Reading the interface of a minibinder for an ApaG domain

A phenylalanine on a β-strand, set among glycines and charged side chains, marks this site on an ApaG domain-containing protein from Verrucomicrobiota. Facing it is a helical minibinder of 77 residues. Binding has not been measured, and every structure and effect described here is a computed prediction.

Target sequence: MTVPFDLLPGLTATVDDVAYDPTRPAPPDRPHPFVYHVSIHNGSEETVNIFGRKWIVRDTDGDTLVVEGDGVVGQFPKLEPGQTFSYNSYHVIKAESTATGSFFGTTTQGRPVFVRIPRFEMHPPMLA

Starting binder: MPLSPEELEELKKEFGEEMKKRFSPEELKKLYGDKEDLPGLLIVVGIFLKLVVKKAGPERLDRKVIRAFLSFLEENQ

Here is the predicted structure of the unmutated complex.
Amino acid sequence: MTVPFDLLPGLTATVDDVAYDPTRPAPPDRPHPFVYHVSIHNGSEETVNIFGRKWIVRDTDGDTLVVEGDGVVGQFPKLEPGQTFSYNSYHVIKAESTATGSFFGTTTQGRPVFVRIPRFEMHPPMLA
Amino acid sequence: MPLSPEELEELKKEFGEEMKKRFSPEELKKLYGDKEDLPGLLIVVGIFLKLVVKKAGPERLDRKVIRAFLSFLEENQ
């Protein structure tokens, strides 16, 4: 079974930084905010439009948070060859967690593409 | 030009029919029901994006279309 759209060589994402930031808003049931910094770099020869993302955040207790939606930080980045789009956001967690995800979009010719986001871990303070 | 609500409903109907052509009911249950299956999401998103491009052209992919599609996926799990 093959994925119906291709990887685009040179289109990549990086996780530039992940940091605990207790000053960010968090609900009582997920009290630990982690700010992440991500870059999407278009090293391909195609112009691409990023239309959305999906994150899967799974903690050691077995709980899963799924975050998906259109755009990234309210934007639909259009990346010409050589361009980079960087942003930060945050996840709120209750226990040690691993984040995985992907961005998805198309080339300007309409070819579907996706960009895997490198996995990262979040280790909140050891509190009871 | 943004797609009309009628065009969006027709695209969602055609997408559902295309998925039924490609996958058995058991496969569809897995693809729609497993929110943690990132490879499965990419299959579903890829098929939808190809359909929109085929039926309406790449210039008509916008925030409304993507949002409508993601809402459709949520309704079918």

Each mutant is compared with the parent, the best design up to that point. All mutations are in the binder, and target residues are identified as such.

1. Q: What does R63->Y do in helix 4? A: Predicted affinity falls, and the parent stays. The arginine forms a salt bridge with target D70, hydrogen-bonds to the backbone of target G74 and rests against target F76. The mutant cannot be placed reliably, but an uncharged tyrosine probably cannot reproduce that combination.

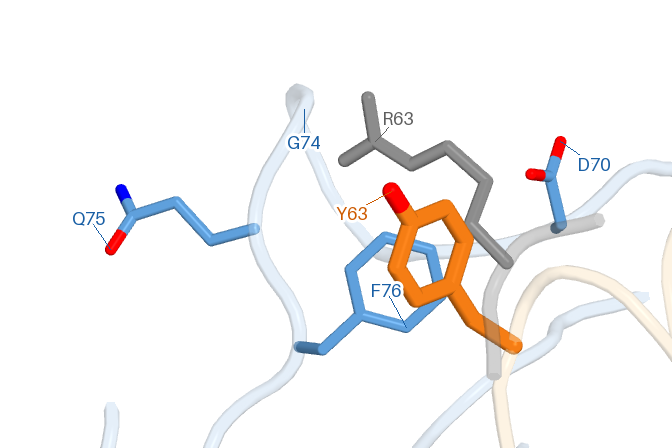
R63->Y near target D70, G74 and F76, with the old side chain gray, the new one orange and target residues blue. Only one of the repeated predictions is pictured each time, with dashes for its possible hydrogen bonds; only those that persist from model to model count as bonds in the text.

2. Q: How does the charge reversal R67->E fare, one turn along? A: It is predicted to be deleterious and is dropped. Binder R67 also pairs with target D70. The mutant's binding geometry is uncertain, though repulsion between two carboxylates is a likely cause.

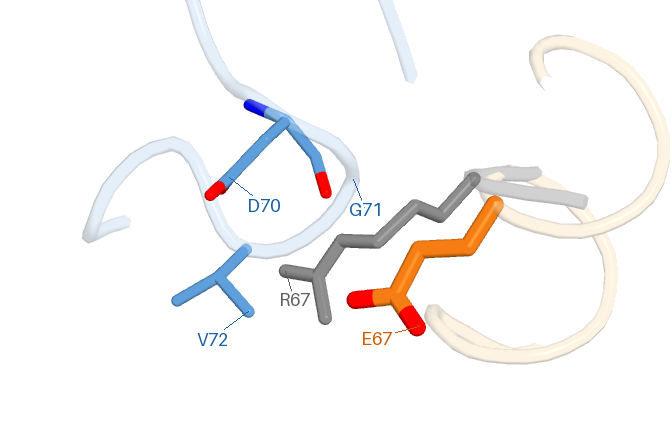
R67->E beside target D70, G71 and V72.

3. Q: What follows from L49->W in helix 3? A: The mutation is predicted to destabilize the complex, so leucine remains. It sits against target T106 and P112. No dependable arrangement emerges for tryptophan, whose double ring may be too large for this space.

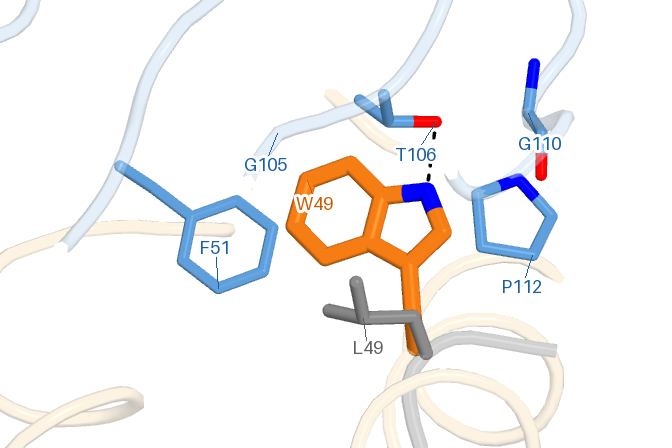
L49->W among target F51, T106 and P112.

4. Q: What is the effect of I66->R in helix 4? A: Predicted affinity falls, leaving the parent in place. Isoleucine touches target F51 and D70. Arginine might seem a partner for that aspartate, but the modelled complex is too uncertain to show its contacts. Replacing a nonpolar group beside the aromatic ring with a charge is plausibly costly.

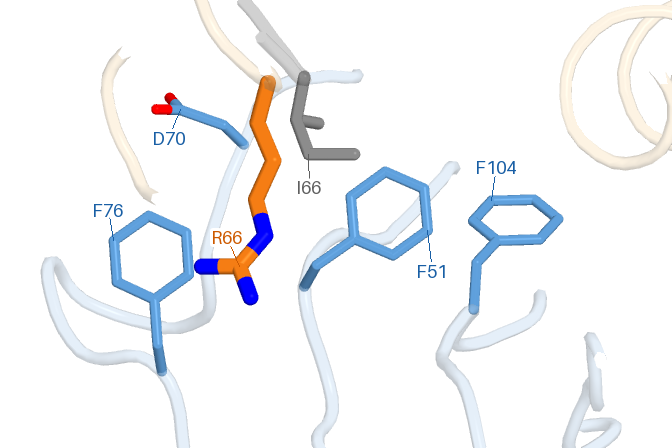
I66->R with target F51, D70, F76 and F104.

5. Q: What happens when P39->E and I47->Y come together in helix 3? A: Predicted affinity rises sharply, and this mutant becomes the parent. Proline has no consistent target contact, whereas glutamate forms a salt bridge with target R116. Tyrosine lies against target P4, which isoleucine only grazes. Elsewhere, binder L42 loses target F5, and binder E74 no longer sits near the like charge of target E68. Removing a proline may also steady the helix, but neither mutation can be credited alone.

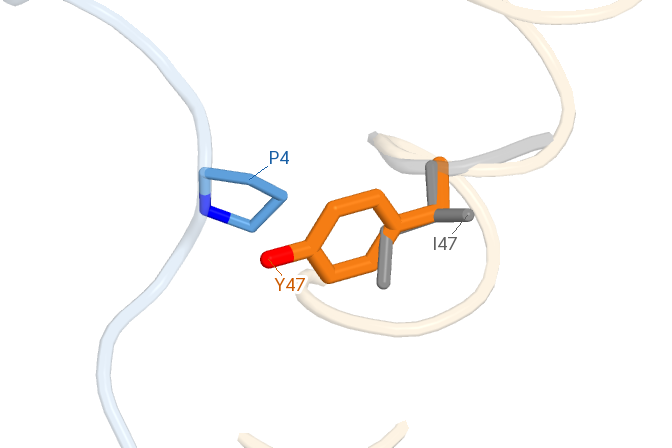
I47->Y next to target P4.

6. Q: Does the loop mutation L61->I matter? A: It is predicted to be beneficial and is carried forward. Leucine contacts target F51 and T106, while isoleucine keeps only the former. However, binder Y47 and K50 now reach target F5, and binder P58 reaches target G110. The benefit may come from how the whole binder settles.

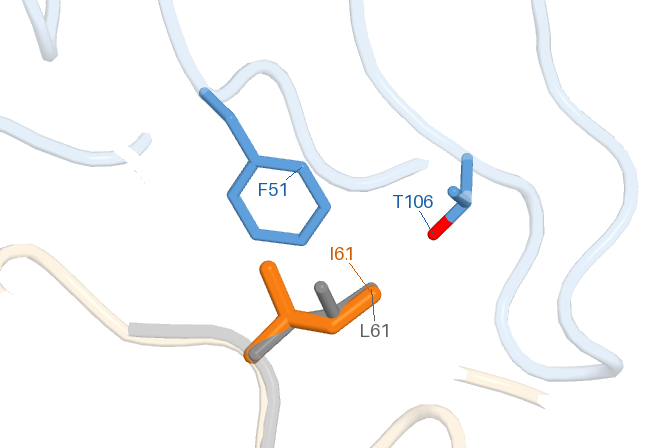
L61->I beside target F51 and T106.

7. Q: How does L70->F in helix 4 compare? A: It is predicted to stabilize the complex and joins the parent. Phenylalanine keeps leucine's contacts with target E68 and G69 and adds target F104. The longer, aromatic side chain probably helps by covering more of that nonpolar ring.

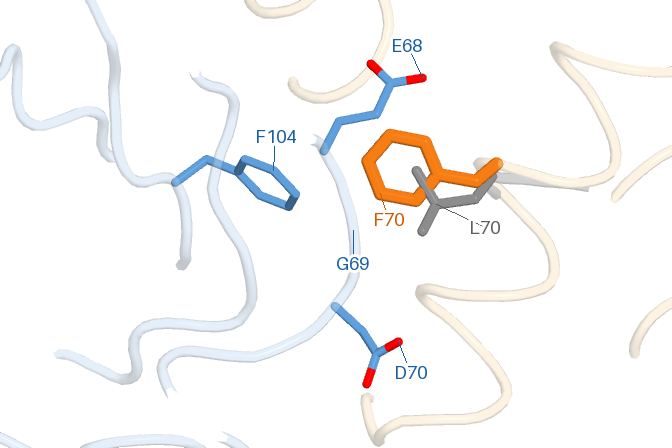
L70->F with target E68, G69 and F104.

8. Q: What does V45->W do in helix 3? A: Predicted affinity falls steeply, so valine is retained. Valine touches only target F104, while tryptophan adds target F51 and G105, including a hydrogen bond to the glycine backbone. Other contacts shift: some form, but binder L38 and L42 lose target S102, and binder K50 loses target F5. The bulky ring may unseat the helix despite its own added contacts.

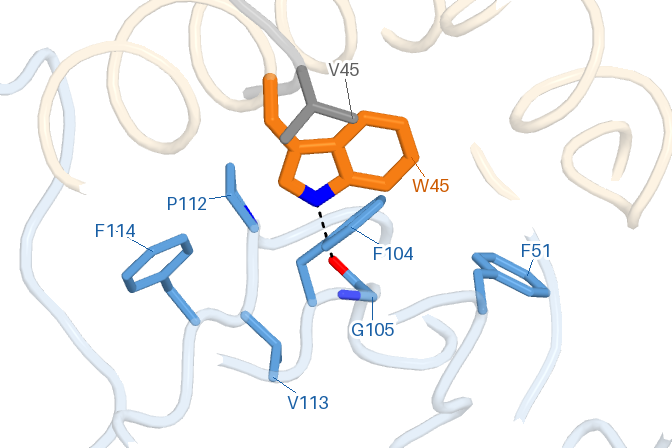
V45->W among target F51, F104, G105 and F114.

9. Q: What comes of D62->P in the loop before helix 4? A: The mutation is predicted to be deleterious and is set aside. Aspartate only brushes target F76, and proline makes no lasting contact, so the interface offers little explanation. Proline may restrict the loop unfavorably.

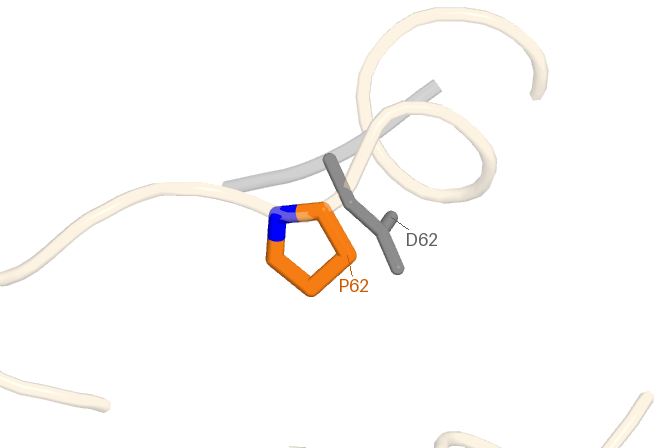
D62->P, with no target residue close enough to draw.

10. Q: How does the complex respond to L41->F in helix 3? A: Predicted affinity rises, making this mutant the parent. Both side chains lie against target K54, but phenylalanine also reaches target F104. The added aromatic packing apparently outweighs a lost contact between binder P58 and target Q109.

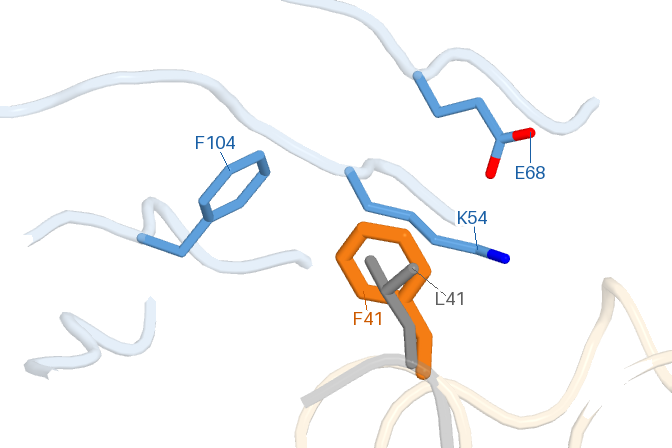
L41->F near target K54, E68 and F104.

11. Q: What happens with the loop mutation E36->N? A: It is predicted to be neutral, and the parent stands. The salt bridge to target R58 disappears, while asparagine stays against target T64 and hydrogen-bonds to it. Either the new bond compensates or the bridge contributes little.

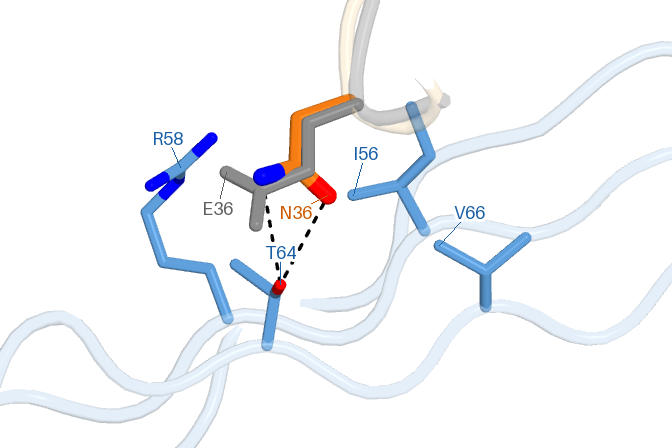
E36->N beside target R58 and T64.

12. Q: What is the result of F41->V? A: It is predicted to destabilize the complex, so phenylalanine stays. Valine keeps target K54 but falls short of target F104. Among other shifts, binder K35 loses its salt bridge to target E68. Both leucine and valine rank below phenylalanine, suggesting that reaching the target's ring matters here.

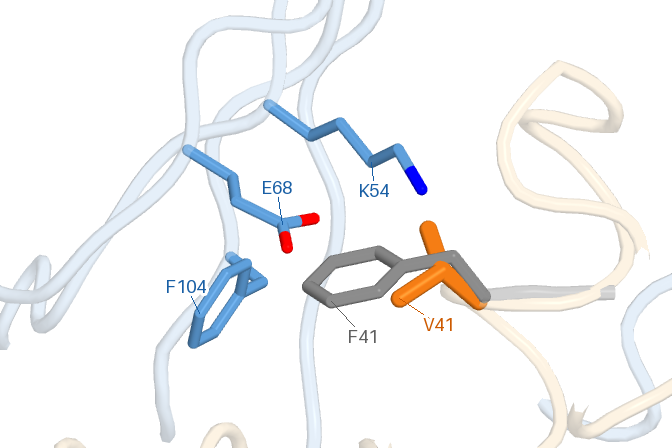
F41->V near target K54, E68 and F104.

13. Q: How do I61->L and R67->Q behave together? A: Predicted affinity is about unchanged, and neither is kept. Leucine regains target T106, while glutamine gives up the salt bridge and scarcely meets target D70. The effects cannot be separated, but the pair suggests that position 67 tolerates losing its charge better than reversing it.

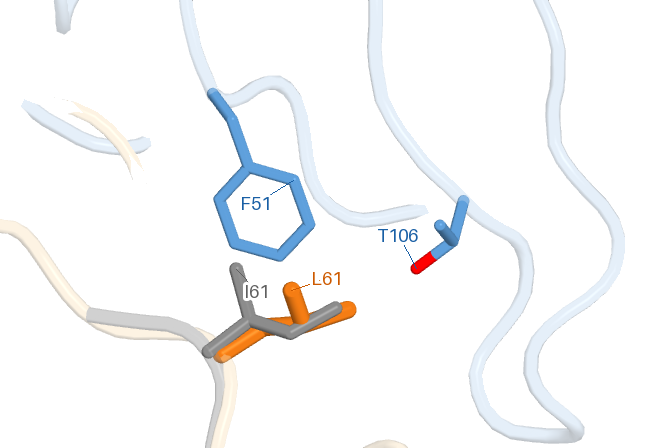
I61->L beside target F51 and T106.

14. Q: What does E36->Y change? A: The mutation is predicted to be neutral and is not adopted. Tyrosine lies on target T64 and V66, while the salt bridges from position 36 to target R58 and from binder K35 to target E68 are lost. With three different side chains faring alike, this loop position appears permissive.

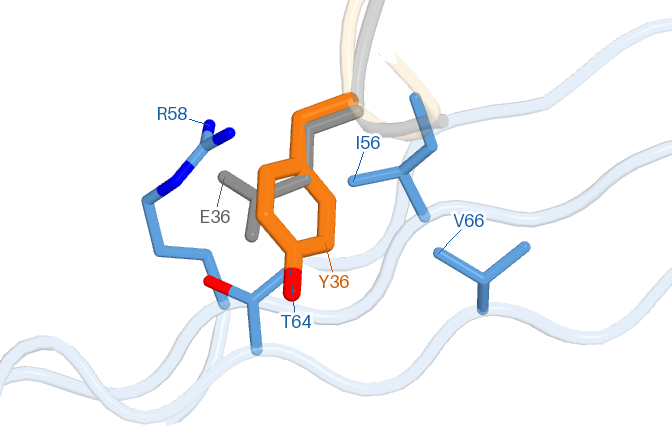
E36->Y with target R58, T64 and V66.

15. Q: What about I43->M with Y47->E in helix 3? A: Predicted affinity holds roughly level, and the parent is retained. Isoleucine spans target M1 through P4, whereas methionine meets only P4. Tyrosine covers target P4 and F5, whereas glutamate just skims F5. Packing on the target's N-terminal loop may count for little, or a new backbone hydrogen bond between binder E36 and target R58 may help offset the losses.

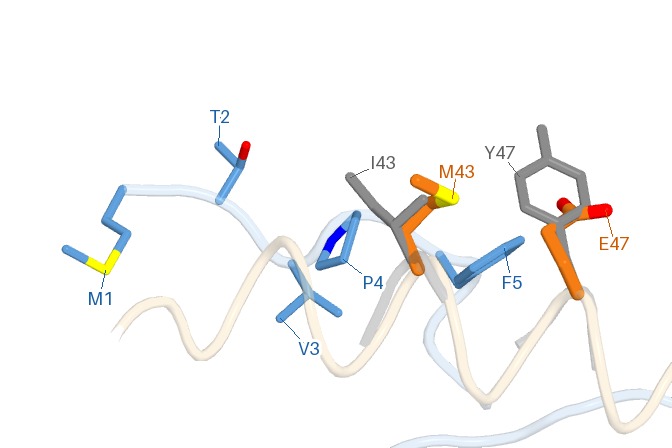
I43->M and Y47->E along target residues M1 to F5.

16. Q: Does F23->I, in a binder loop, make a difference? A: It is predicted to be neutral, so the parent remains. Both residues touch target M1, suggesting that this peripheral contact needs no aromatic ring.

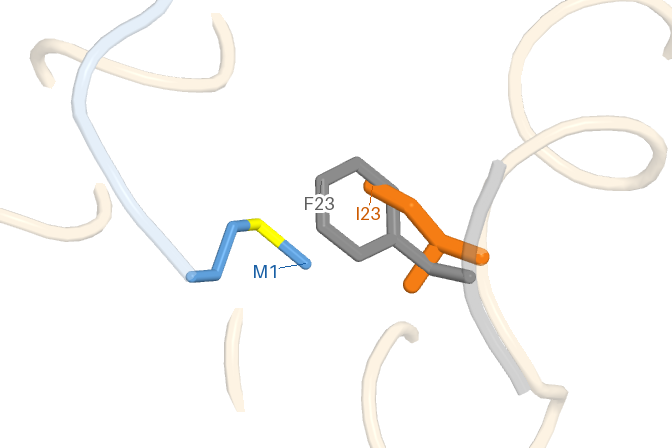
F23->I next to target M1.

17. Q: How does L49->F fare? A: Predicted affinity hardly moves, and leucine is kept. Phenylalanine preserves the contacts with target G105, T106 and P112 and adds target F51 and F104, but binder I66 loses target F104. One contact may simply replace another. The position seems to accept a single ring, unlike the larger tryptophan tried in an earlier parent.

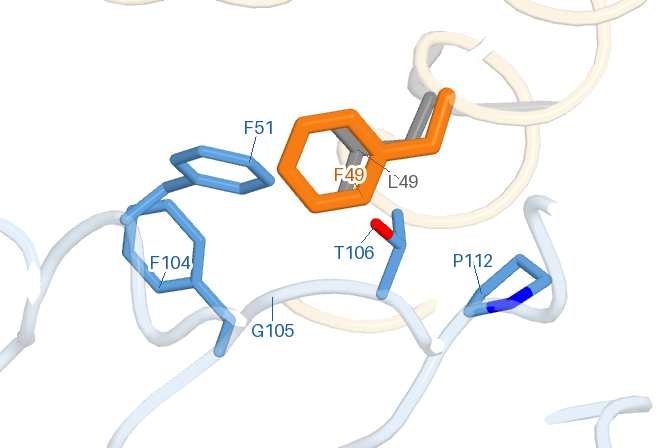
L49->F among target F51, F104, T106 and P112.

18. Q: What do L42->Q and V45->Y do together in helix 3? A: The pair is predicted to be deleterious and is discarded. Glutamine keeps target F114 but trades target V3 and S102 for F5. Tyrosine extends beyond target F104 to G105, P112 and F114, hydrogen-bonding to the glycine backbone. Meanwhile, binder E39 loses its salt bridge to target R116, and binder L31 and I43 leave target M1. Crowding at position 45 would fit the tryptophan result, although a polar residue at 42 could also be responsible.

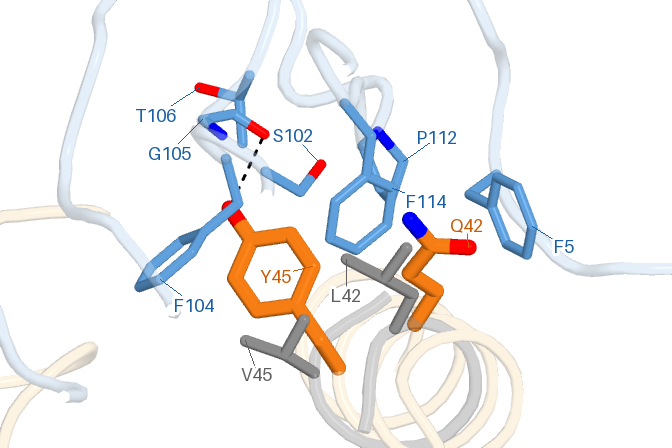
L42->Q and V45->Y with target F5, S102, F104, G105 and F114.

The best design overall is mutant 10, which carries P39->E, L41->F, I47->Y, L61->I and L70->F. Its predicted affinity is far above that of the start, and its interface is modelled with confidence.

Final binder: MPLSPEELEELKKEFGEEMKKRFSPEELKKLYGDKEDLEGFLIVVGYFLKLVVKKAGPERIDRKVIRAFFSFLEENQ

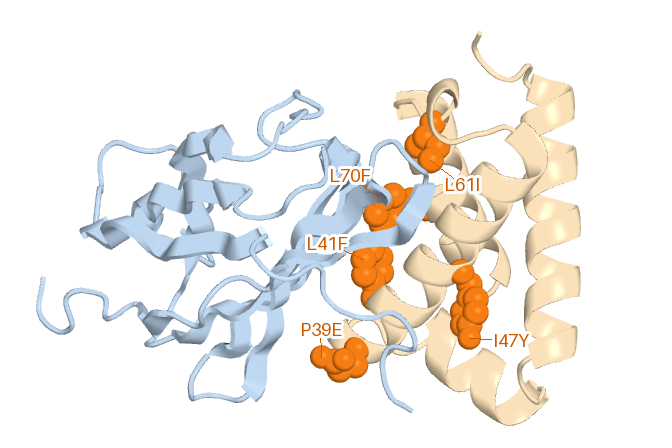
The final complex, with the target pale blue, the binder pale orange and side chains that differ from the start as orange spheres.

The predictions favor a binder that surrounds target F104 and neighboring F51 with nonpolar side chains of the appropriate size. That means phenylalanine at binder positions 41 and 70, a compact valine at 45, leucine or phenylalanine at 49, and isoleucine at 61 and 66.

Around this core they favor complementary charges, especially binder R63 against target D70. Binder E39, facing target R116, and Y47 are favored as a pair, although Y47 can be replaced together with I43 at little predicted cost. Binder positions 23 and 36 also accept the alternatives tried.

The predictions argue against tryptophan at binder position 45 or 49, glutamine at 42 combined with tyrosine at 45, proline at 62, tyrosine at 63, arginine at 66 and a negative charge at 67. A larger side chain appears to help where it reaches target F104 without displacing its neighbors.